The target is a glutamine amidotransferase from Actinomycetes.

Target sequence: MTPTPTKQVTLLITHNPDPDIDQVCQILDNRKKTWRHIQPFAGDKLPNLHEVSQVICFGGPYAAYDQDRFPFLREEAQFLRDAVDADIPVLGICLGSQILAEALGGTSRPGDHGLECGFVDVVPVAGQEDVAHQLTGRYFSFHTDSIDLPPGAELLAVSQRYPQAWRQGSALAIQFHPEMSVTGIRELLRIEKVKIRQHGINVENLMAEAENNRALLQQGAEKVIGGWIDHADARAPVHTGESP

Starting nanobody binder, numbered sequentially along the chain: EVQLVESGGGLVQAGDSLRLSCTASGRTSSIYAMAWFRQAPGKEREFVSVIDLSDGDTDYADSVRGRFSISADSAKNTVYLQMNSLKPEDTAVYYCAVTREDSWFLLRQLEVYDHWGQGTQVTVSS

In silico complex, binder last:
């Protein structure tokens, strides 16, 4: 008689009060995955790792290197490091990818090529075409920070300006936003209005592209996030044991 | 260097109105936003309201929305907090603060504010 590992959840970590996670939650629900949403920036505690089968760490307005001013970033980095050390699948998105880089021995910093904002082509690095296939496409991206890869990490995909996907152990990090809806993009542009204004970004053009591509946004979320969840299921699970 | 001077606090009765002001002086040209925070006895300092000085956009804590109004007079480098329909739970020291932080969401968080006023006491009797 083995214990049932029914208490493990997909942990969703977000960094703003009204995060755009509805598509991810629907993808998880369609796969019958139990999930728990926490916001450490607002005082939520990180769970014990034995409660967690996989982690998705989302974006936000913080800088991943700003751990002294915002100690929750240090706590998240330690948690993600511990999860990867335990071979728990971790997906980092945007800020989450940068926290993951800090956690695994890389660094985050202001990007050398400035603000990346809009729909960008994410293409595989030479020699990674098969591995990166599920990550490639045209995706919304919004960030001013970038990363130096952790030692031993594999770079998988790039945009014209920045690294866009890398992996190490059970970690996958993506800088772009496959998870966002049209509504989420609009809200992000509102939240980040100062950067938008400073860089002369044409919000009407961005929103028109997003509106014209609603179905492709949903397909991209399913391809990247759904594909990652399916791959995480295929790994040997971290659980309390197997039947004797 | 930025200096902030608050004024307008006092003792009032529930239901009354009060207007706080905060005047900024010194090196003000790079300030994005000015905010009000408050701290009641035994509690942590909490966000009240913020105004973006470049476009006039505003935000409010839910507890004061509809009762408080923030505004700016750029000619005087002054922001105001009009507090209407005051309640005993509005009793606190009110602090003015400024930031150069360029993410609108972060402007609710006291950690991004580098310069603070001395505070002005508001007491609302029942």
């Amino acid at each position: 008689m083995t214990p049932t590992p029914t208490k493990q959840v997909t942990l969703l970590i977000t960094h703003n009060p009204d995060p755009d996670i509805d598509q991810v939650c629907q993808i998880l629900d369609n796969r019958k995955k139990t999930w728990r949403h926490i916001q450490p920036f607002a005082g939520d505690k990180l769970p014990n790792l034995h409660e967690v089968s996989q982690v998705i760490c989302f974006g936000g307005p913080y800088a991943a290197y700003d751990q002294d001013r915002f100690p929750f970033l240090r706590e998240e980095a330690q948690f993600l490091r511990d999860a990867v050390d335990a071979d728990i699948p971790v997906l980092g998105i945007c800020l989450g990818s940068q926290i993951l880089a800090e956690a695994l021995g890389g660094t985050s910093r202001p990007g050398d090529h400035g603000l990346e904002c809009g729909f960008v082509d994410v293409v595989p690095v030479a020699g990674q075409e098969d591995v990166a296939h599920q990550l490639t496409g045209r995706y919304f991206s919004f960030h001013t920070d970038s990363i130096d890869l952790p030692p031993g990490a594999e770079l998988l995909a790039v945009s014209q300006r920045y690294p866009q996907a890398w992996r190490q152990g059970s970690a996958l990090a993506i800088q772009f936003h496959p998870e966002m809806s049209v509504t989420g993009i609009r809200e992000l542009l509102r939240i980040e209005k100062v950067k938008i204004r400073q860089h002369g970004i044409n919000v009407e053009n961005l929103m028109a592209e997003a509106e014209n591509n609603r179905a492709l946004l949903q397909q991209g979320a399913e391809k990247v996030i759904g594909g990652w969840i399916d791959h995480a299921d295929a790994r040997a699970p971290v659980h309390t044991g197997e039947s004797p | 260097e930025v200096q902030l001077v608050e004024s307008g606090g006092g003792l009032v009765q529930a239901g009354d109105s009060l207007r706080l002001s905060c005047t900024a002086s010194g090196r003000t040209s790079s300030i994005y936003a000015m905010a009000w925070f408050r701290q009641a006895p035994g509690k942590e300092r909490e966000f009240v309201s913020v105004i973006d000085l470049s476009d006039g956009d505003t935000d409010y804590a839910d507890s004061v929305r509809g009762r408080f109004s923030i505004s700016a007079d750029s000619a005087k480098n002054t922001v105001y907090l009009q507090m209407n329909s005051l309640k005993p739970e509005d009793t606190a020291v009110y602090y003015c603060a400024v930031t150069r932080e360029d993410s609108w969401f972060l402007l609710r968080q006291l950690e991004v504010y580098d310069h603070w006023g001395q505070g002005t006491q508001v007491t609302v009797s029942s």

All structures and binding effects here are inferred by computation, and none has been observed in an experiment.

## Round 1: positions 103 and 104

With Ser103→Tyr and Trp104→Ile in CDR3, is the binder predicted to bind more tightly than the starting sequence? No; binding is far weaker in the prediction, and the edits are dropped. Trp104 originally lies against target Ile191 and Lys193, with a backbone-to-backbone hydrogen bond to Ile191, while Ser103 only grazes the surface. The variant has no reliable pose, so lost tryptophan packing and crowding by tyrosine are both just possibilities.

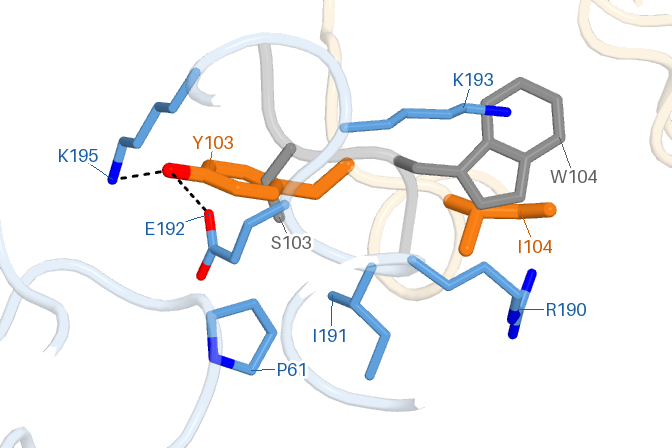
Trp104→Ile and Ser103→Tyr near target Ile191, Glu192 and Lys193, with old side chains gray, new ones orange and target residues blue. In every panel, a dashed line is a polar contact in that particular model; the text goes by what most predictions agree on, which may be fewer bonds.

## Round 2: position 105

Is Phe105→Leu in CDR3 expected to let the binder engage the target more strongly? Yes, more strongly, and this variant becomes the parent sequence for further edits. Leucine keeps phenylalanine's contacts with target Asn16, Pro17 and Pro61, gives up Phe41 and Tyr62, and reaches Ile191. Binder Glu111 also gains a backbone hydrogen bond with target Arg69. A smaller, flexible hydrophobic side chain seems to fit this spot better than a flat ring.

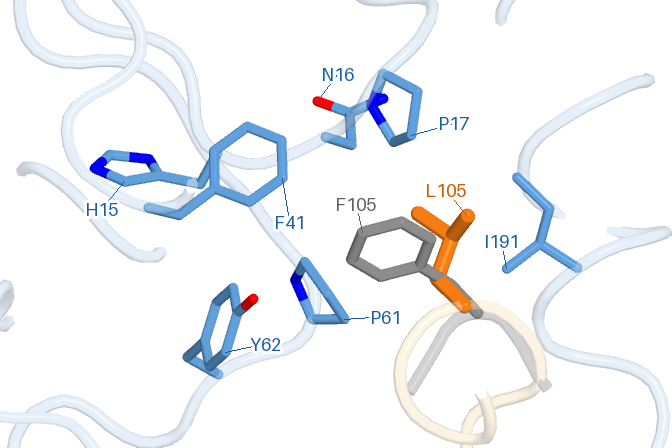
Phe105→Leu among target Asn16, Pro17, Phe41, Pro61, Tyr62 and Ile191.

## Round 3: positions 57 and 111

True or false: relative to the parent sequence, Asp57→Glu and Glu111→Tyr are predicted to favor binding? False; they would strongly disfavor it, and neither is kept. In the parent, Asp57 in CDR2 forms a salt bridge with target Lys193, and Glu111 in CDR3 rests on target Phe70. No dependable placement emerges for the variant. The charge at 57 is preserved, but the longer acid or the bulky ring at 111 may fit poorly.

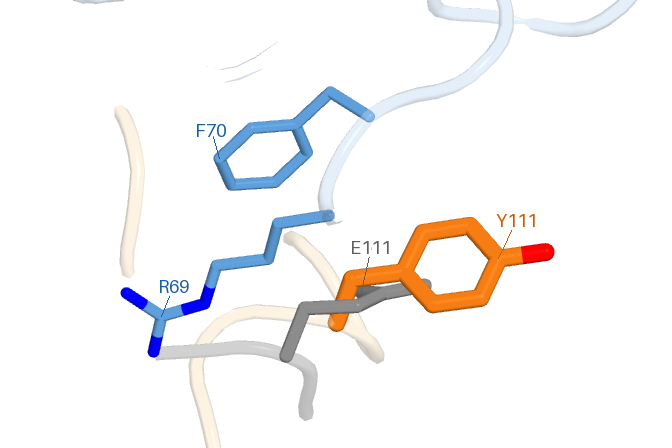
Glu111→Tyr beside target Arg69 and Phe70.

## Round 4: positions 106 and 109

Does the model have the variant with Leu106→Ile and Gln109→Leu in CDR3 binding more tightly than the parent sequence? No; modelled binding is weaker, so the parent stays. Ile106 touches target Pro61 and Tyr62 as leucine does. Leu109 adds contact with target Phe70 but cannot make glutamine's hydrogen bond to Tyr62. That loss may contribute, despite a new salt bridge between binder Glu101 and target Arg69.

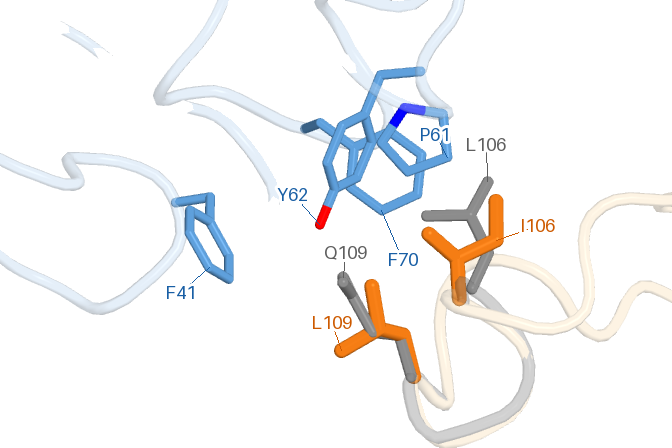
Leu106→Ile and Gln109→Leu with target Pro61, Tyr62 and Phe70.

## Round 5: positions 55 and 105

Will Asp55→Leu and Leu105→Ile strengthen the predicted hold on the target? No, they weaken it and are set aside. In CDR2, Leu55 trades salt bridges with target Lys193 and Arg197 for nonpolar contact with Val194 and Arg197. Ile105, which branches nearer the backbone, loses target Asn16 and Pro17. Elsewhere, binder Tyr32 loses its hydrogen bond to target Gln198, and binder Asp52 its bridge to Lys193. Either edit could be responsible.

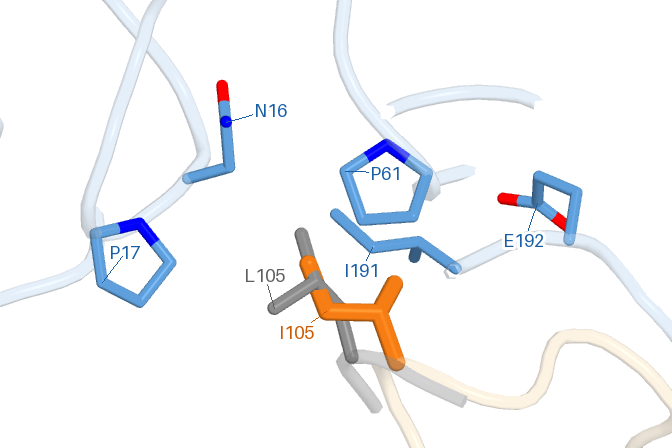
Leu105→Ile near target Asn16, Pro17, Pro61 and Ile191.

## Round 6: positions 54 and 112

True or false: Ser54→Gln and Val112→Asp would improve computed binding over the parent sequence? False; they would worsen it greatly, and the parent stands. Ser54 in CDR2 hydrogen-bonds to target Arg197, while Val112 in CDR3 just brushes target Arg69 and Phe70. The variant cannot be placed with confidence. Glutamine may be too long for serine's bond, or a charge at 112 may unsettle the loop.

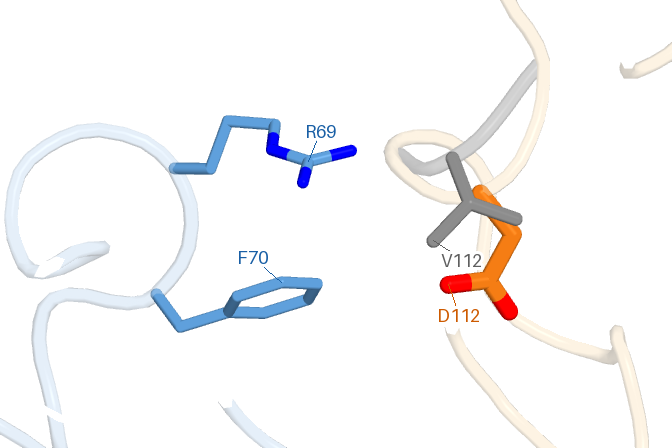
Val112→Asp near target Arg69 and Phe70, with the variant laid onto the earlier design's pose.

## Round 7: positions 57 and 109

Is the variant carrying Asp57→Asn and Gln109→Glu expected to bind more tightly than the parent sequence? No; expected binding is weaker, and neither edit is retained. Neutral Asn57 loses the salt bridge and hardly meets target Lys193. Glu109 keeps the hydrogen bond to target Tyr62 and adds contact with Phe70, while binder Leu105 slips off target Pro17. The missing charge pair is a plausible cost, though the edits are not tested apart.

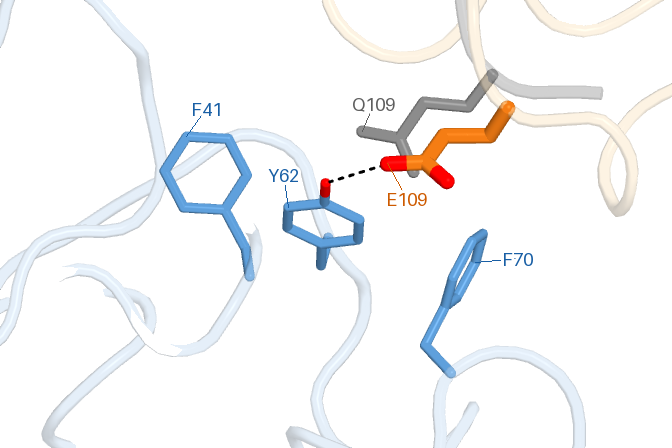
Gln109→Glu beside target Tyr62 and Phe70.

## Round 8: positions 103 and 106

In the model, do Ser103→Asp and Leu106→Ile let the binder engage more strongly? No, much less strongly, so both are discarded. The parent's Ser103 hydrogen-bonds to target Glu192, and Leu106 sits against target Pro61 and Tyr62. The variant yields no trustworthy pose. Since Ile106 preserves its contacts in round 4, suspicion falls on Asp103, which would put a negative charge beside the negative Glu192.

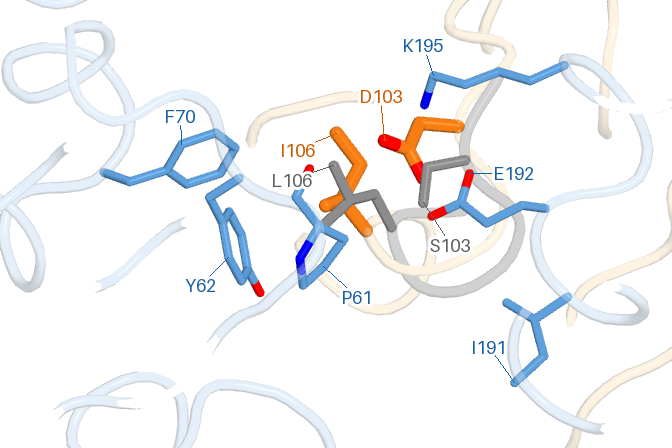
Ser103→Asp and Leu106→Ile near target Pro61, Tyr62 and Glu192.

## Round 9: positions 105 and 106

True or false: compared with the parent sequence, Leu105→Phe and Leu106→Pro should favor predicted binding? False; they would sharply disfavor it, and the leucines remain. Phe105 regains target Phe41 and Tyr62 but loses Asn16, Pro61 and Ile191, undoing the favorable edit of round 2. Pro106 still meets target Pro61 and Tyr62, and binder Ser103 gains a hydrogen bond to target Lys195. Proline's rigid backbone may add a penalty that these contacts do not reveal.

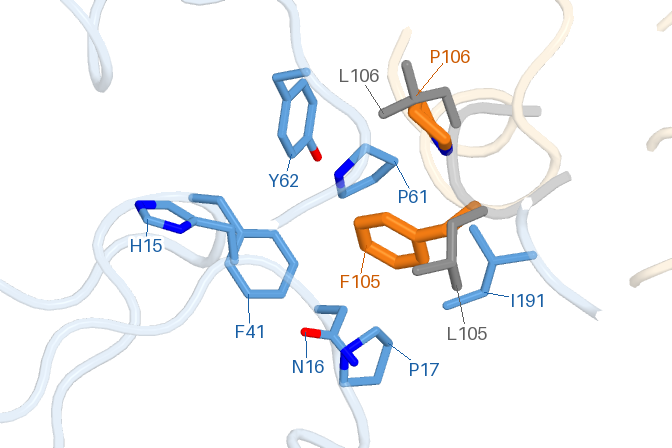
Leu105→Phe and Leu106→Pro among target Pro17, Phe41, Pro61, Tyr62 and Ile191.

## Round 10: positions 52 and 109

Do Asp52→Ile and Gln109→Phe give tighter computed binding than the parent sequence? No; computed binding is weaker, and the parent is unchanged. Ile52 in CDR2 touches target Val194 in place of aspartate's salt bridges with Lys193 and Arg197. Phe109 leaves target Tyr62 for Phe70. Binder Asp55 also loses its bridge to Lys193, and binder Tyr32 its bond to target Gln198. The new hydrophobic contacts apparently do not repay the lost polar ones.

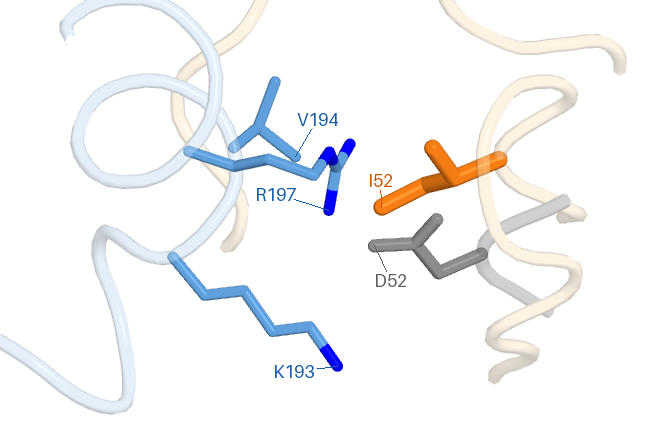
Asp52→Ile near target Lys193, Val194 and Arg197.

## Round 11: positions 54 and 55

Are Ser54→Leu and Asp55→Lys predicted to make the binder engage more strongly? No, far less strongly, and they go no further. The parent's Ser54 hydrogen-bonds to target Arg197, and Asp55 pairs with target Lys193 and Arg197. The variant finds no convincing position. Leucine's side chain cannot hydrogen-bond, and lysine would face positive charges, so lost attraction and added repulsion are likely causes.

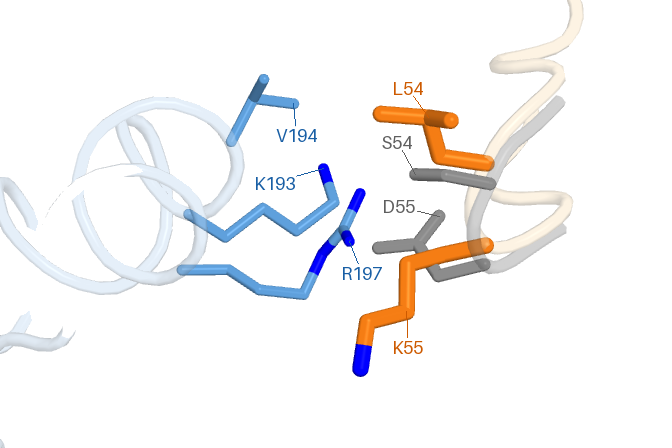
Asp55→Lys and Ser54→Leu near target Lys193, Val194 and Arg197.

## Round 12: positions 52 and 102

True or false: against the parent sequence, Asp52→Glu and Asp102→Lys would favor binding in the model? False; they would heavily disfavor it, and the pair is rejected. In the parent, Asp52 bridges to target Lys193 and Arg197, while Asp102 in CDR3 bridges to target Lys195. With no reliable pose, the cause is uncertain. Glu52 keeps its charge, however, whereas Lys102 would bring a positive charge up to Lys195.

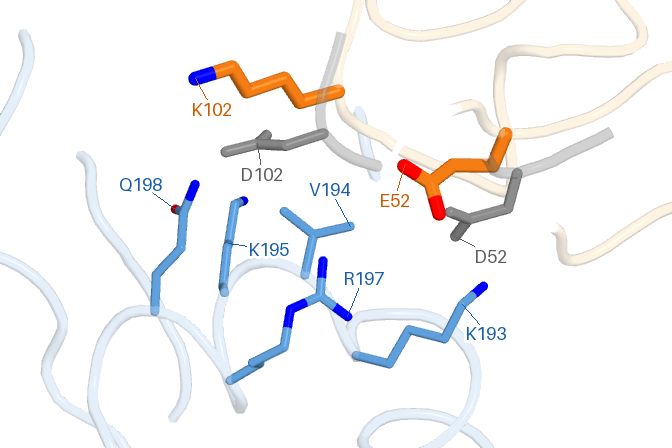
Asp102→Lys and Asp52→Glu near target Lys193, Lys195 and Arg197.

## Round 13: positions 57 and 111

Is binding predicted to be tighter with Asp57→Asn and Glu111→Ser than with the parent sequence? No; it is predicted to be much weaker, and the parent carries on. The model cannot settle on a placement. Asparagine removes the charge that pairs with target Lys193, as in round 7, and serine may be too short to rest on target Phe70 as glutamate does.

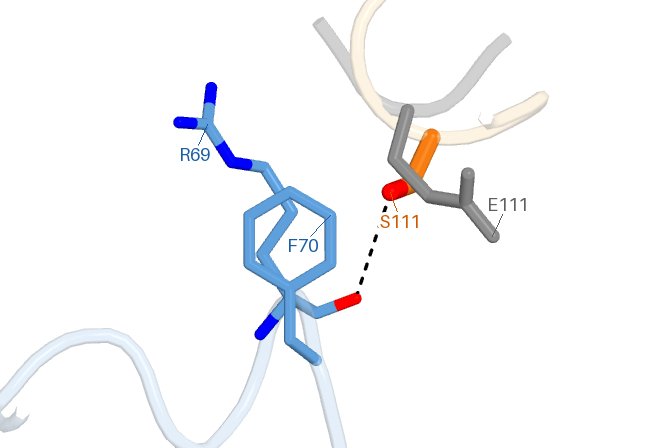
Glu111→Ser beside target Arg69 and Phe70.

## Round 14: positions 52 and 111

Will Asp52→Glu and Glu111→Gln let the modelled binder engage the target more strongly? Yes, more strongly, and both enter the parent sequence. Gln111 keeps the backbone hydrogen bond and now lies against target Arg69 as well as Phe70, which binder Gln109 also reaches. Glu52, however, loses aspartate's salt bridges and only skims target Val194. The hydrogen bonds from binder Tyr32 and Ser54 to target Gln198 and Arg197 vanish too. Better packing around Phe70 may help, but the contacts do not fully explain the gain.

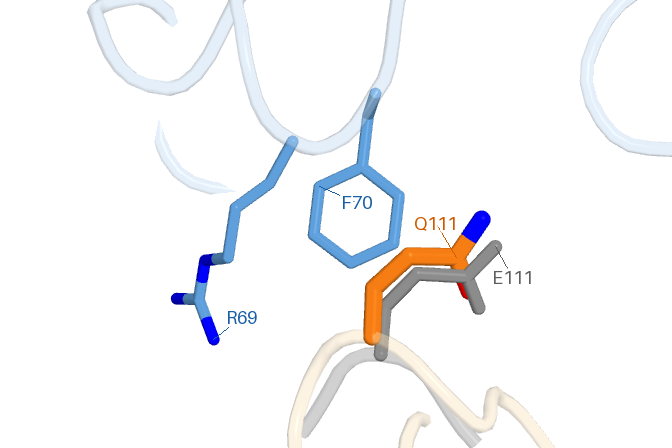
Glu111→Gln beside target Arg69 and Phe70.

## Round 15: positions 102 and 109

True or false: relative to the parent sequence, Asp102→Gln and Gln109→Ile are expected to favor binding? False; they would greatly disfavor it and are left behind. Asp102 only lightly touches target Glu192, Lys195 and Gln198 in this parent, and neutral Gln102 settles on Val194. Ile109 contacts target Tyr62 and Phe70 but forfeits the Tyr62 hydrogen bond. Binder Gln111 loses its backbone bond with target Arg69. These losses may outweigh a new hydrogen bond between binder Ser103 and target Glu192.

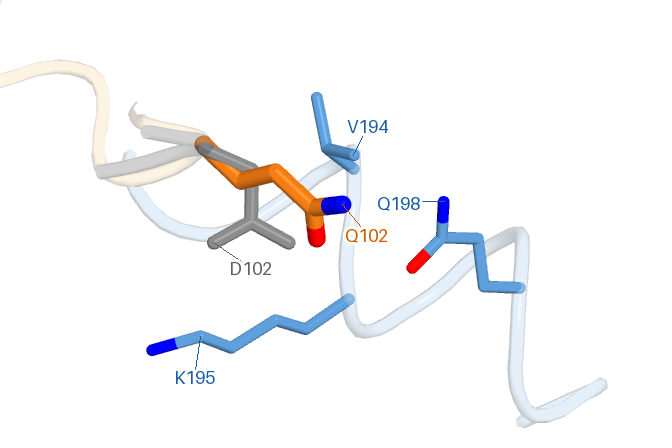
Asp102→Gln near target Val194, Lys195 and Gln198.

## Round 16: positions 31 and 103

With Ile31→Thr and Ser103→Asn, does the binder bind more tightly than the parent sequence in the prediction? Yes, predicted binding is tighter, and both edits are carried forward. Position 31 in CDR1 makes no lasting target contact either way. Where serine merely grazes, Asn103 rests on target Pro61 and hydrogen-bonds to Glu192, plausibly because its neutral amide reaches further. Binder Glu52 and Ser54 now bond to target Arg197, and Tyr32 to target Gln198, though Gln109 leaves target Phe70. An indirect contribution from Thr31 remains possible.

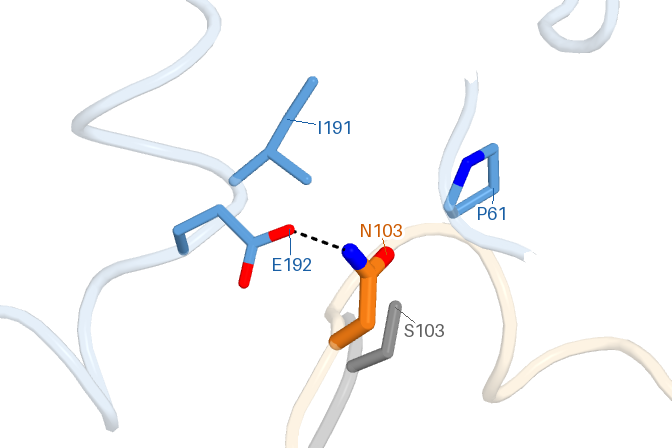
Ser103→Asn among target Pro61, Ile191 and Glu192.

## Round 17: positions 54 and 105

Should Ser54→Tyr and Leu105→Thr make predicted engagement stronger? No, it is weaker, and the parent sequence is kept. Tyr54 leans on target Val194 and Arg197 but lacks serine's hydrogen bond. The smaller, polar Thr105 scarcely reaches target Pro17, Pro61 and Ile191, probably leaving that spot underfilled. Binder Glu52 switches its salt bridge from target Arg197 to Lys193, and binder Asp102 loses its packing against target Lys195.

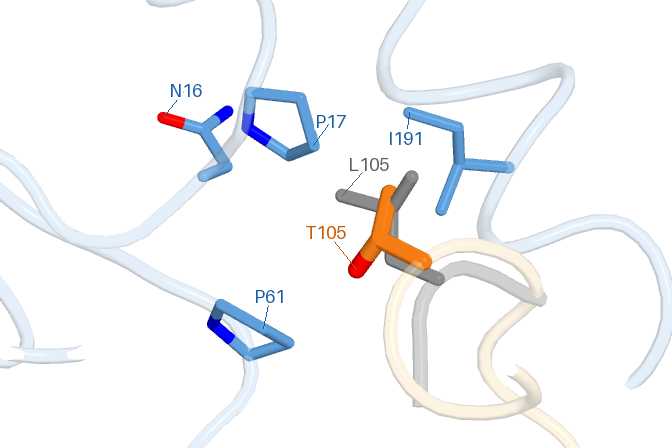
Leu105→Thr near target Pro17, Pro61 and Ile191.

## The resulting design

The best design comes from round 16 and carries Ile31→Thr, Asp52→Glu, Ser103→Asn, Phe105→Leu and Glu111→Gln. It is predicted to bind far better than the start, with moderate confidence in the modelled interface.

Final sequence: EVQLVESGGGLVQAGDSLRLSCTASGRTSSTYAMAWFRQAPGKEREFVSVIELSDGDTDYADSVRGRFSISADSAKNTVYLQMNSLKPEDTAVYYCAVTREDNWLLLRQLQVYDHWGQGTQVTVSS

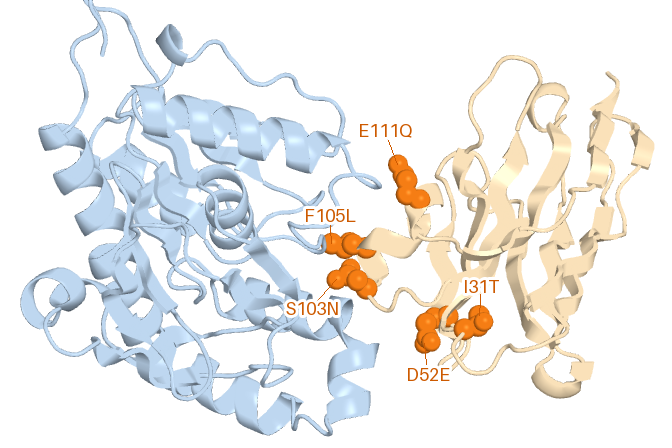
The whole final complex, with the target pale blue, the binder pale orange and side chains that differ from the start as orange spheres.

## What the predictions favor

Along the target's helical stretch, the predictions favor acidic binder residues: 52, 55 and 57 facing Lys193 and Arg197, and 102 facing Lys195, although Asp102 also sits near the like-charged Glu192. Small, polar Ser54 bonds to target Arg197, and Tyr32 to target Gln198. Binder position 103 appears to suit a modest, neutral hydrogen-bond donor for Glu192, next to Trp104 lying against target Ile191 and Lys193.

At the target's loops, the predictions favor leucine at binder position 105, between Pro17, Pro61 and Ile191, and at 106, against Pro61 and Tyr62. Glutamine suits 109, bonding to target Tyr62, and 111, resting on target Phe70.

They discourage lysine opposite the target's positive residues, an acid or large ring at 103, proline at 106, and hydrophobic replacements for the polar contacts at 52, 54, 55 and 109. Only Phe105→Leu is tested alone, so the other preferences are inferred from paired edits.